# Side-chain replacements in a minibinder against an archaeal nucleotidyl transferase domain

The target was a polymerase nucleotidyl transferase domain-containing protein from Archaea.

Target sequence: METGKDVELLRQRLRSLQESCVKAILLFGSKARGESGERSDVDLLVLHEGCEVEDTVLRRRHLYNLLREAIGEESEELTVVDMELKRFLKPREITSLLLNIYWDAVVVYDLTGSVEGFLKGVRDKILKSGLKRVRDGKAYYWVLPEPLKEVKIL

Starting minibinder: MSEEEKQLIKYVKNTMKKDKSIVKAIIKKEAEGEYDIYLYDKNGKLKRAVLVYFEKNGKVNVYLSLD

In silico complex, binder last:
């Protein structure tokens, strides 16, 4: 199955999502990179603001159930992670996971209208910074161009 | 020793073969599936820093814990 069909189906199913605290949803992982097989997981990052459920475990469970219902049962595995929109746009630290999400992610739902532009901007800065990603199996290596010099991508 | 750590050691050994000025490596685990590699010359100068992410097969067990 091509990545374009997976993305379009997700966008269609998420179009009518009714949860005001969910501001955007990003597809990441192998499906976002077009590297998925027939039964690959759907990896979703939910960007939220002001969710009523403050407990992190309960909030994630709520979001998982919400997305499972919207997407349907065709997928065998759904992984849902969540993050405050504010922290996604202005993280305290850019971890290797976050860097890979910035590079790979595909926007499948966005009430803000601005996440795609943010990702394009970060990707441009990554390209100009000299950061380079090399894949070996399941590992993604980001080599810093100057190991002690600050690299600005935000 | 985990399979992830074995792969990182292989990366370090290959890098040292290609750049003989590198004589020391530190591999630091930052979180599940996330590692930093620091490579130094004989004078202790940092020659390379690498951020590494291992994608799990079909599962991402990362909670962005901003506790």
């Amino acid at each position: 199955m091509e990545t374009g069909k997976d993305v379009e189906l997700l966008r269609q199913r998420l179009r009518s999502l009714q949860e005001s605290c969910v501001k955007a949803i990003l597809l990441f992982g192998s499906k976002a990179r077009g590297e998925s097989g027939e039964r690959s997981d759907v990896d979703l990052l939910v960007l939220h603001e002001g969710c009523e459920v403050e407990d992190t475990v309960l909030r994630r469970r709520h979001l998982y159930n919400l997305l499972r219902e919207a997407i349907g049962e065709e997928s065998e595995e759904l992984t849902v992670v969540d993050m405050e929109l504010k922290r996604f746009l202005k993280p305290r630290e850019i971890t290797s996971l976050l860097l890979n999400i910035y590079w790979d992610a595909v926007v499948v739902y966005d009430l803000t209208g601005s996440v795609e532009g943010f990702l394009k901007g970060v990707r441009d800065k990554i390209l100009k910074s000299g950061l380079k990603r090399v894949r070996d199996g399941k590992a993604y290596y980001w080599v810093l161009p100057e190991p002690l010099k600050e690299v600005k991508i935000l | 020793m985990s399979e992830e750590e074995k792969q990182l050691i292989k990366y370090v050994k290959n890098t040292m073969k290609k750049d003989k000025s590198i004589v020391k490596a530190i591999i630091k685990k930052e979180a599940e599936g996330e590692y930093d590699i620091y490579l130094y010359d004989k004078n202790g100068k940092l020659k390379r820093a690498v951020l590494v992410y291992f994608e799990k097969n079909g599962k991402v067990n990362v909670y962005l814990s901003l506790d």

All structures and binding outcomes here are predictions, with no experimental measurements behind them.

1. The first design made V52N/L66R in the starting baseline. Binder Val52, in the third strand, lay against target Tyr141 and hydrogen-bonded through its backbone to target Ser96, while loop residue Leu66 had no lasting contact. The predicted verdict was strongly destabilizing for binding. No reliable pose emerged. Putting a polar amide against an aromatic ring was a plausible cause, though Arg66 may have contributed.

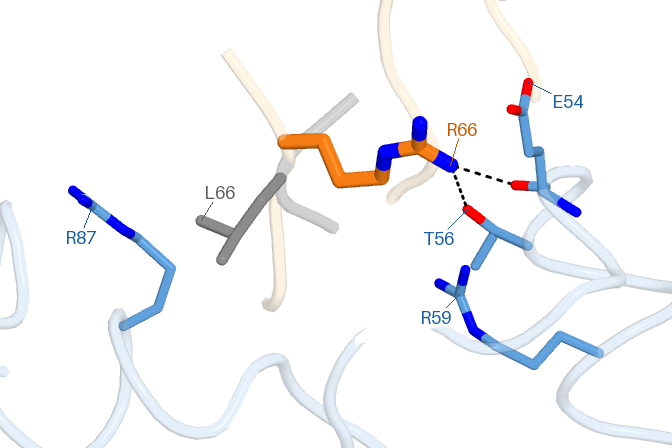
Binder L66R with target Glu54, Thr56, Arg59 and Arg87, showing the old side chain in gray, the new in orange and the target's residues in blue. Here and below, any dashes link polar atoms that lie close in one sampled model; the description keeps to bonds found in a majority of the models.

2. Y53T replaced a third-strand tyrosine that rested on target Ser96, Leu97 and Asn100 and paired its backbone with target Tyr140. Once it was in the sequence, predicted affinity was lower than the baseline's. The binder could not be placed with confidence. Threonine suits a strand, but was probably too short to cover the same surface.

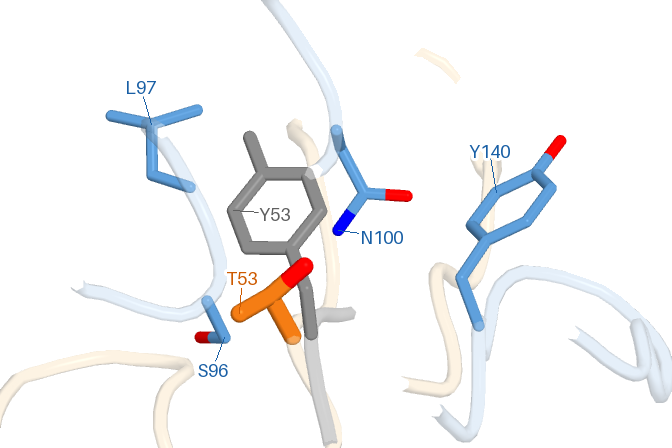
Binder Y53T, laid onto the earlier pose, with target Ser96, Leu97, Asn100 and Tyr140.

3. F54H changed the next strand residue, whose ring sat against target Ala139. When it was introduced into the baseline, modelled binding declined. The bound arrangement was uncertain, but an alanine methyl offers no hydrogen-bond partner, so it likely suited phenylalanine better than the more polar histidine.

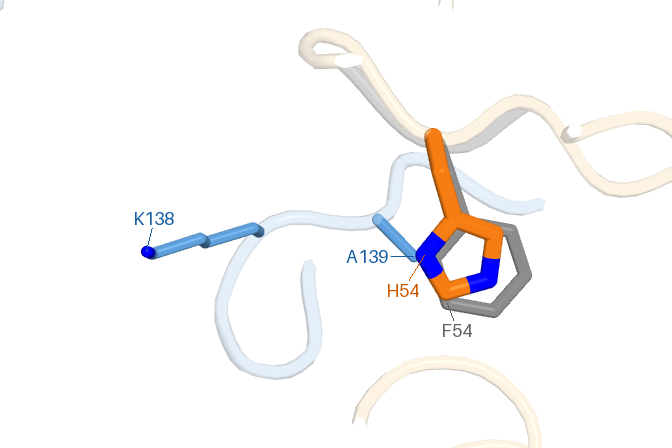
Binder F54H with target Lys138 and Ala139.

4. L64R/S65T altered two residues in the binder's C-terminal tail, neither in steady contact with the target. The pair was expected to improve binding and became the baseline. The Arg64 backbone hydrogen-bonded to target Arg60, and Thr65 met target Thr56. Elsewhere, binder Leu51 gained contact with target Ser96 and binder Glu55 bonded to the target's Ser30 backbone, while binder Glu34 lost its bond to the Ser96 backbone. A better-anchored tail may explain the gain, though neither replacement was tested alone.

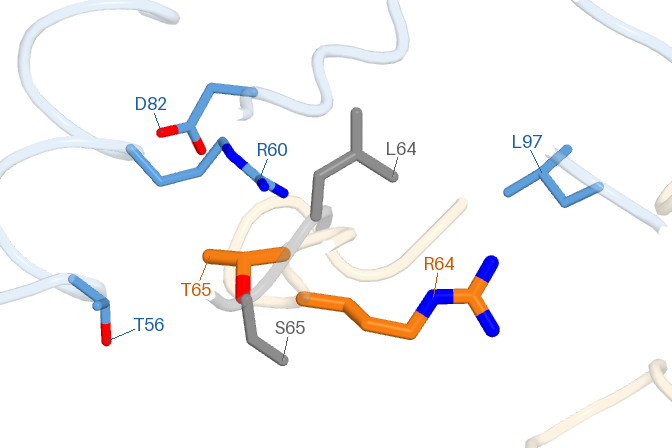
Binder L64R/S65T, with the old binder laid onto the new pose, and target Thr56, Arg60, Asp82 and Leu97.

5. The next design was E55Q/D67F. Binder Glu55, in a loop, formed a salt bridge with target Arg33, bonded to the target backbone at Ser30 and Lys138, and sat near the like-charged target Asp43. The binder's terminal Asp67 only grazed target Met83. With both replacements, binding was predicted to be much poorer. No dependable pose remained. Losing the salt bridge may have outweighed any relief of repulsion, but the terminal phenylalanine could also have mattered.

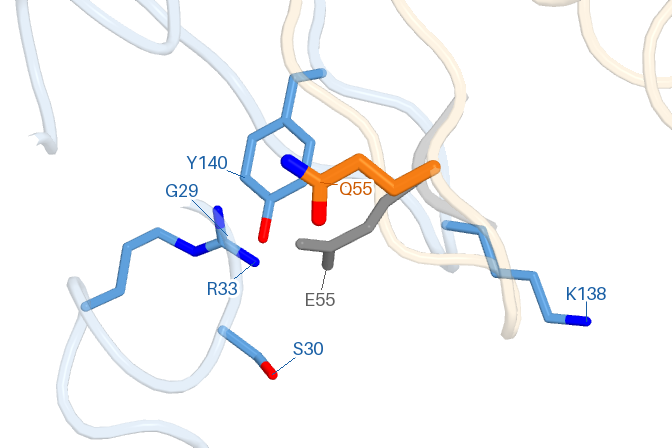
Binder E55Q, laid onto the earlier pose, with target Gly29, Ser30, Arg33, Lys138 and Tyr140.

6. V52Q changed only the strand valine that touched target Tyr141 and made a backbone bond to target Ser96. Frankly, in the prediction this looked like a long step backward. The binder found no convincing placement. Together with the asparagine design, this suggested that the site favored a nonpolar, β-branched side chain, good for both strand geometry and packing against a ring.

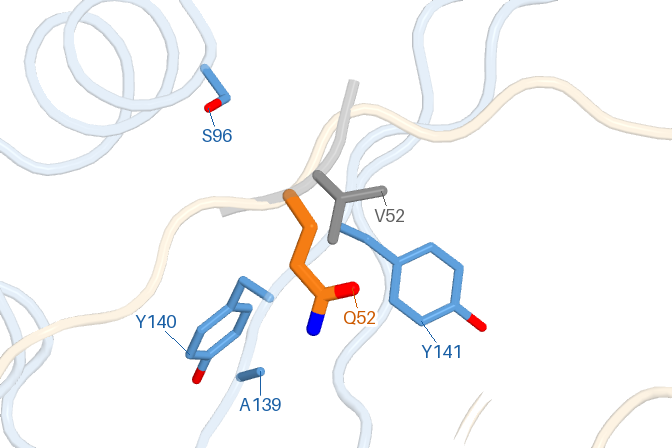
Binder V52Q with target Ser96, Ala139, Tyr140 and Tyr141.

7. Y53T came up again, now on the baseline carrying L64R/S65T. The tyrosine still covered target Ser96, Leu97 and Asn100 and paired with target Tyr140. The computed verdict was severely destabilizing for binding. Again there was no trustworthy pose, so the altered tail apparently could not compensate for the missing ring.

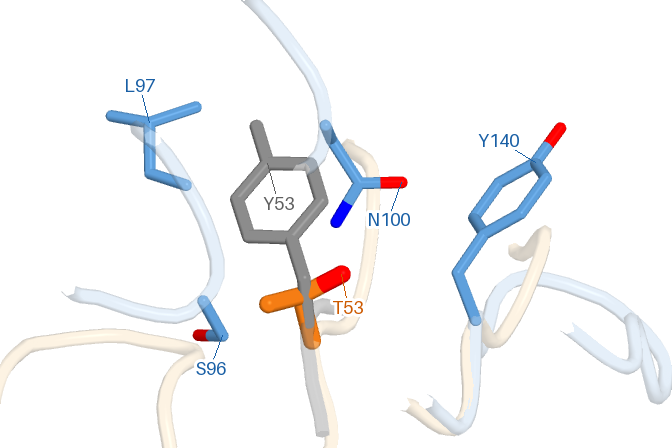
Binder Y53T, superposed on the earlier pose, with target Ser96, Leu97, Asn100 and Tyr140.

8. E34N/D67G combined second-strand and terminal replacements. Binder Glu34 hydrogen-bonded to target Ser96 and the Leu97 backbone and also leaned on Leu97, while binder Asp67 brushed target Met83. Once both were in place, predicted affinity was lower. Asn34 kept the hydrogen bonds but lost the packing, and Gly67 made no persistent contact. Glutamate's length or charge may have mattered, although the glycine's effect could not be separated.

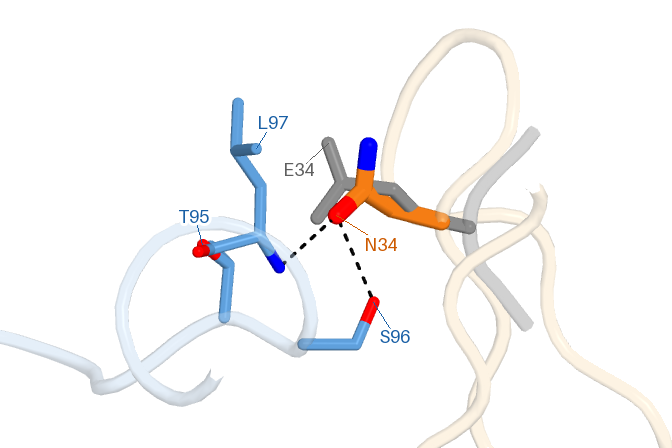
Binder E34N with target Thr95, Ser96 and Leu97.

9. L51Y replaced a third-strand leucine that touched target Ser96 and paired its backbone with target Trp142. When it entered the baseline, modelled binding declined sharply. No pose was secure enough to interpret. The larger, rigid ring may not have fitted where the binder and target strands came together.

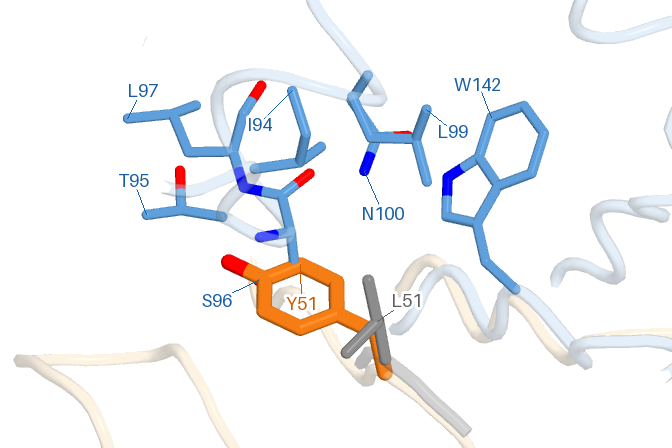
Binder L51Y, laid onto the earlier pose, with target residues including Ile94, Ser96, Leu99 and Trp142.

10. N57S shortened a loop residue that made only glancing contact with target Lys138. It was expected to improve binding and was carried forward. Ser57 lightly touched target Asp41, and binder Glu34 regained its bond to the target's Ser96 backbone. The smaller residue may have let the loop settle better, but its own contacts explained little.

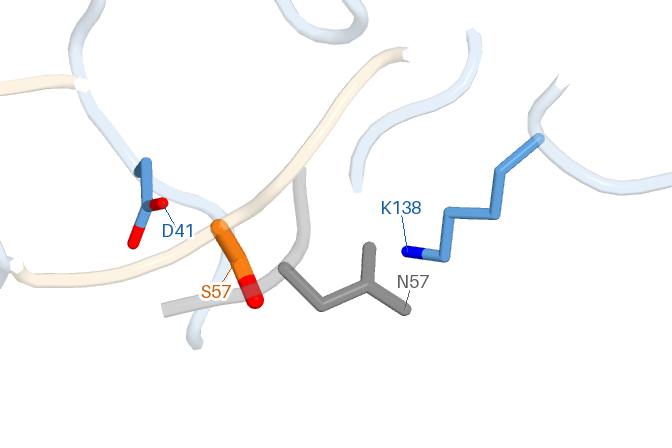
Binder N57S with target Asp41 and Lys138.

11. N61L/R64F put hydrophobic side chains at two tail positions. Binder Asn61 skimmed target Thr79 and Val80, and binder Arg64 now only skimmed target Arg60, Val81, Asp82 and Leu97. With this pair, predicted binding was far poorer. The complex had no well-defined pose. This partly charged surface may have favored polar partners, but either replacement could have been responsible.

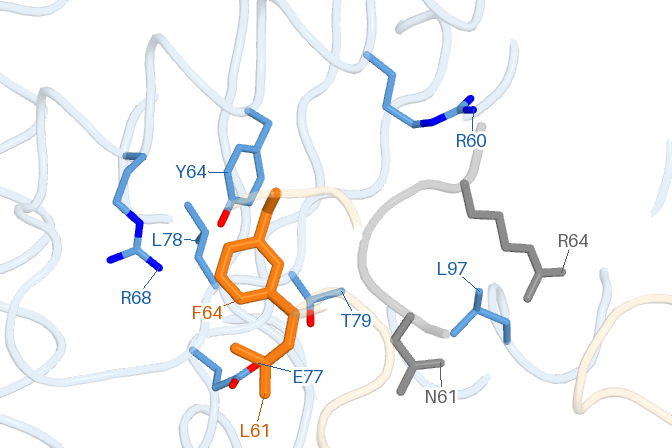
Binder N61L/R64F, laid onto the earlier pose, with target residues including Arg60, Tyr64, Thr79 and Leu97.

12. R48K exchanged one positive residue for another in the third strand, where the arginine lay against target Val143. It was expected to weaken binding. Lys48 kept that contact, but binder Leu66 lost the packing on target Val81 and Met83, and the backbone pairing with target Asp82, that it had in the baseline. The local contacts did not explain this distant loss.

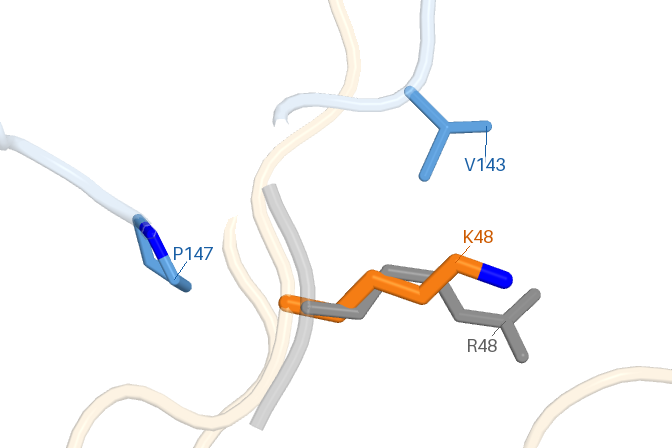
Binder R48K with target Val143 and Pro147.

13. V60G removed a loop side chain that had no consistent target contact in the baseline. With it, binding was predicted to be better, and this design became the baseline. Gly60 came only into faint contact with target Glu77, too little to explain the gain. Glycine's backbone freedom perhaps helped the tail lie along the target.

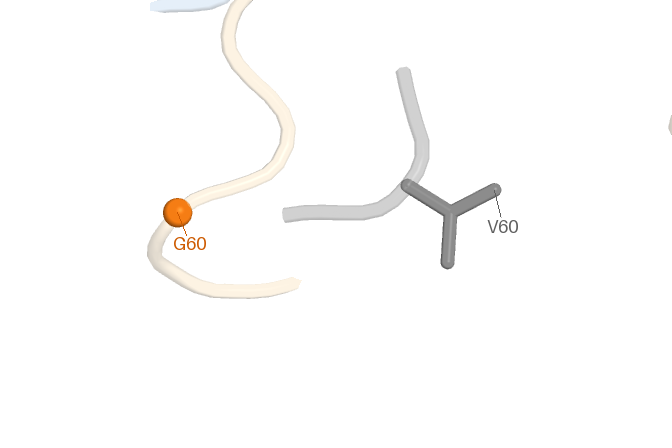
Binder V60G, with the old binder laid onto the new pose and no target residue near enough to draw.

14. G58R added a long side chain at a loop glycine whose backbone hydrogen-bonded to target Asp41. In the prediction it honestly looked like a wash, and the baseline was kept. Arg58 bonded to target Thr79 instead, and binder Arg64 gained backbone pairing with target Val80. The exchanged interactions may have roughly cancelled.

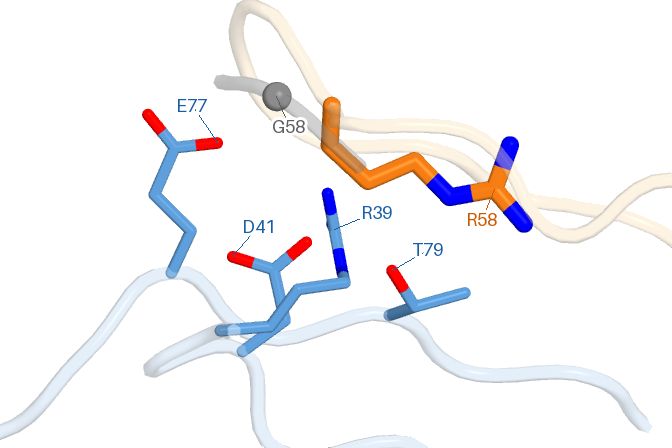
Binder G58R with target Arg39, Asp41, Glu77 and Thr79.

15. K47R/E55N changed a strand lysine that just reached target Pro147, along with the loop glutamate. That glutamate bridged to target Arg33, contacted target Gly29 and Tyr140, and paired with the target's Lys138 backbone. The predicted verdict was strongly destabilizing for binding. Arg47 still just reached Pro147. Asn55 kept the backbone pairing and lay against Lys138 and Tyr140, but offered Arg33 only a hydrogen bond, and binder Leu8 lost contact with target Tyr141. As with E55Q, the lost charge was the likely cause, though neither design isolated it.

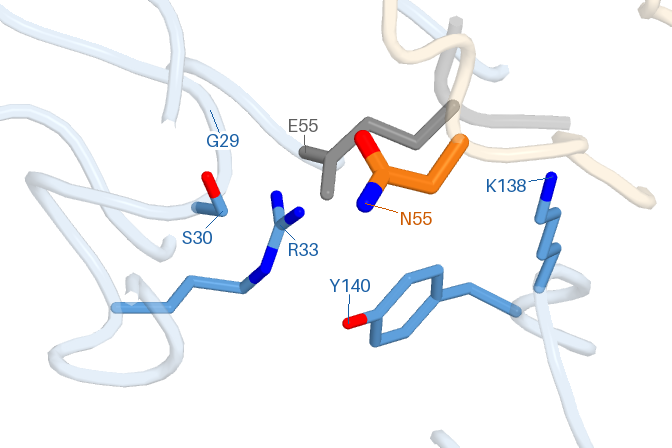
Binder E55N with target Gly29, Ser30, Arg33, Lys138 and Tyr140.

16. L51H replaced the strand leucine that rested on target Ser96 and paired with target Trp142. Once it was in the sequence, computed affinity was much lower. His51 kept the pairing and hydrogen-bonded to Ser96. However, binder Gln7 lost its bond to target Tyr141, and binder Glu34 lost those to target Thr95 and the Leu97 backbone. Like tyrosine, histidine probably brought a rigid, more polar ring to a site better suited to leucine.

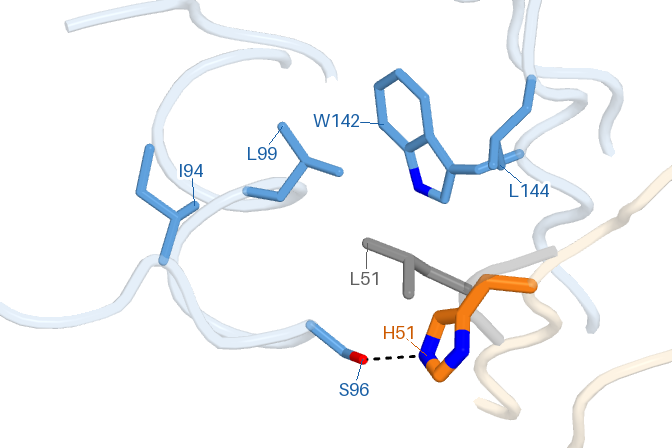
Binder L51H with target Ile94, Ser96, Leu99, Trp142 and Leu144.

The best overall was design 13, which carried N57S/V60G/L64R/S65T and was predicted to bind far better than the start.

Final sequence: MSEEEKQLIKYVKNTMKKDKSIVKAIIKKEAEGEYDIYLYDKNGKLKRAVLVYFEKSGKGNVYRTLD

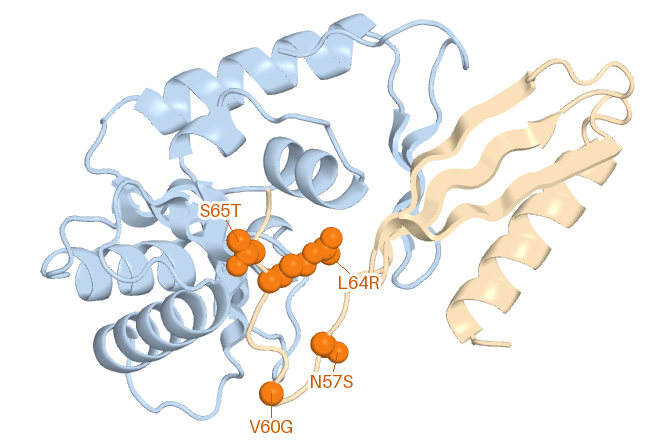
The whole final complex, with the target pale blue, the binder pale orange and side chains that differ from the start as orange spheres.

The predictions favored a binder whose residues 49, 51, 53 and 55 paired backbones with target Leu144, Trp142, Tyr140 and Lys138. Along that stretch, they preferred aliphatic Leu51 and Val52, aromatic Tyr53 and Phe54, and probably a negative charge at 55 facing target Arg33. Around it, binder Gln7, Leu8 and Tyr11 engaged target Tyr141, binder Glu34 held the target's Thr95 to Leu97 segment, and arginine fared better than lysine at binder position 48.

They also favored small loop residues at binder positions 57 and 60, and Arg64 together with Thr65. In the final tail, Arg64 and Leu66 paired with the target's Asp82 backbone, Thr65 hydrogen-bonded to target Arg60 and Asp82, and Leu66 lay against target Val81, Met83 and Leu97. The predictions argued against polar rings at binder positions 51 and 54, amides at 52 and threonine at 53. Less certainly, because these came in paired replacements, they disfavored neutralizing 34 or 55 and making both 61 and 64 hydrophobic.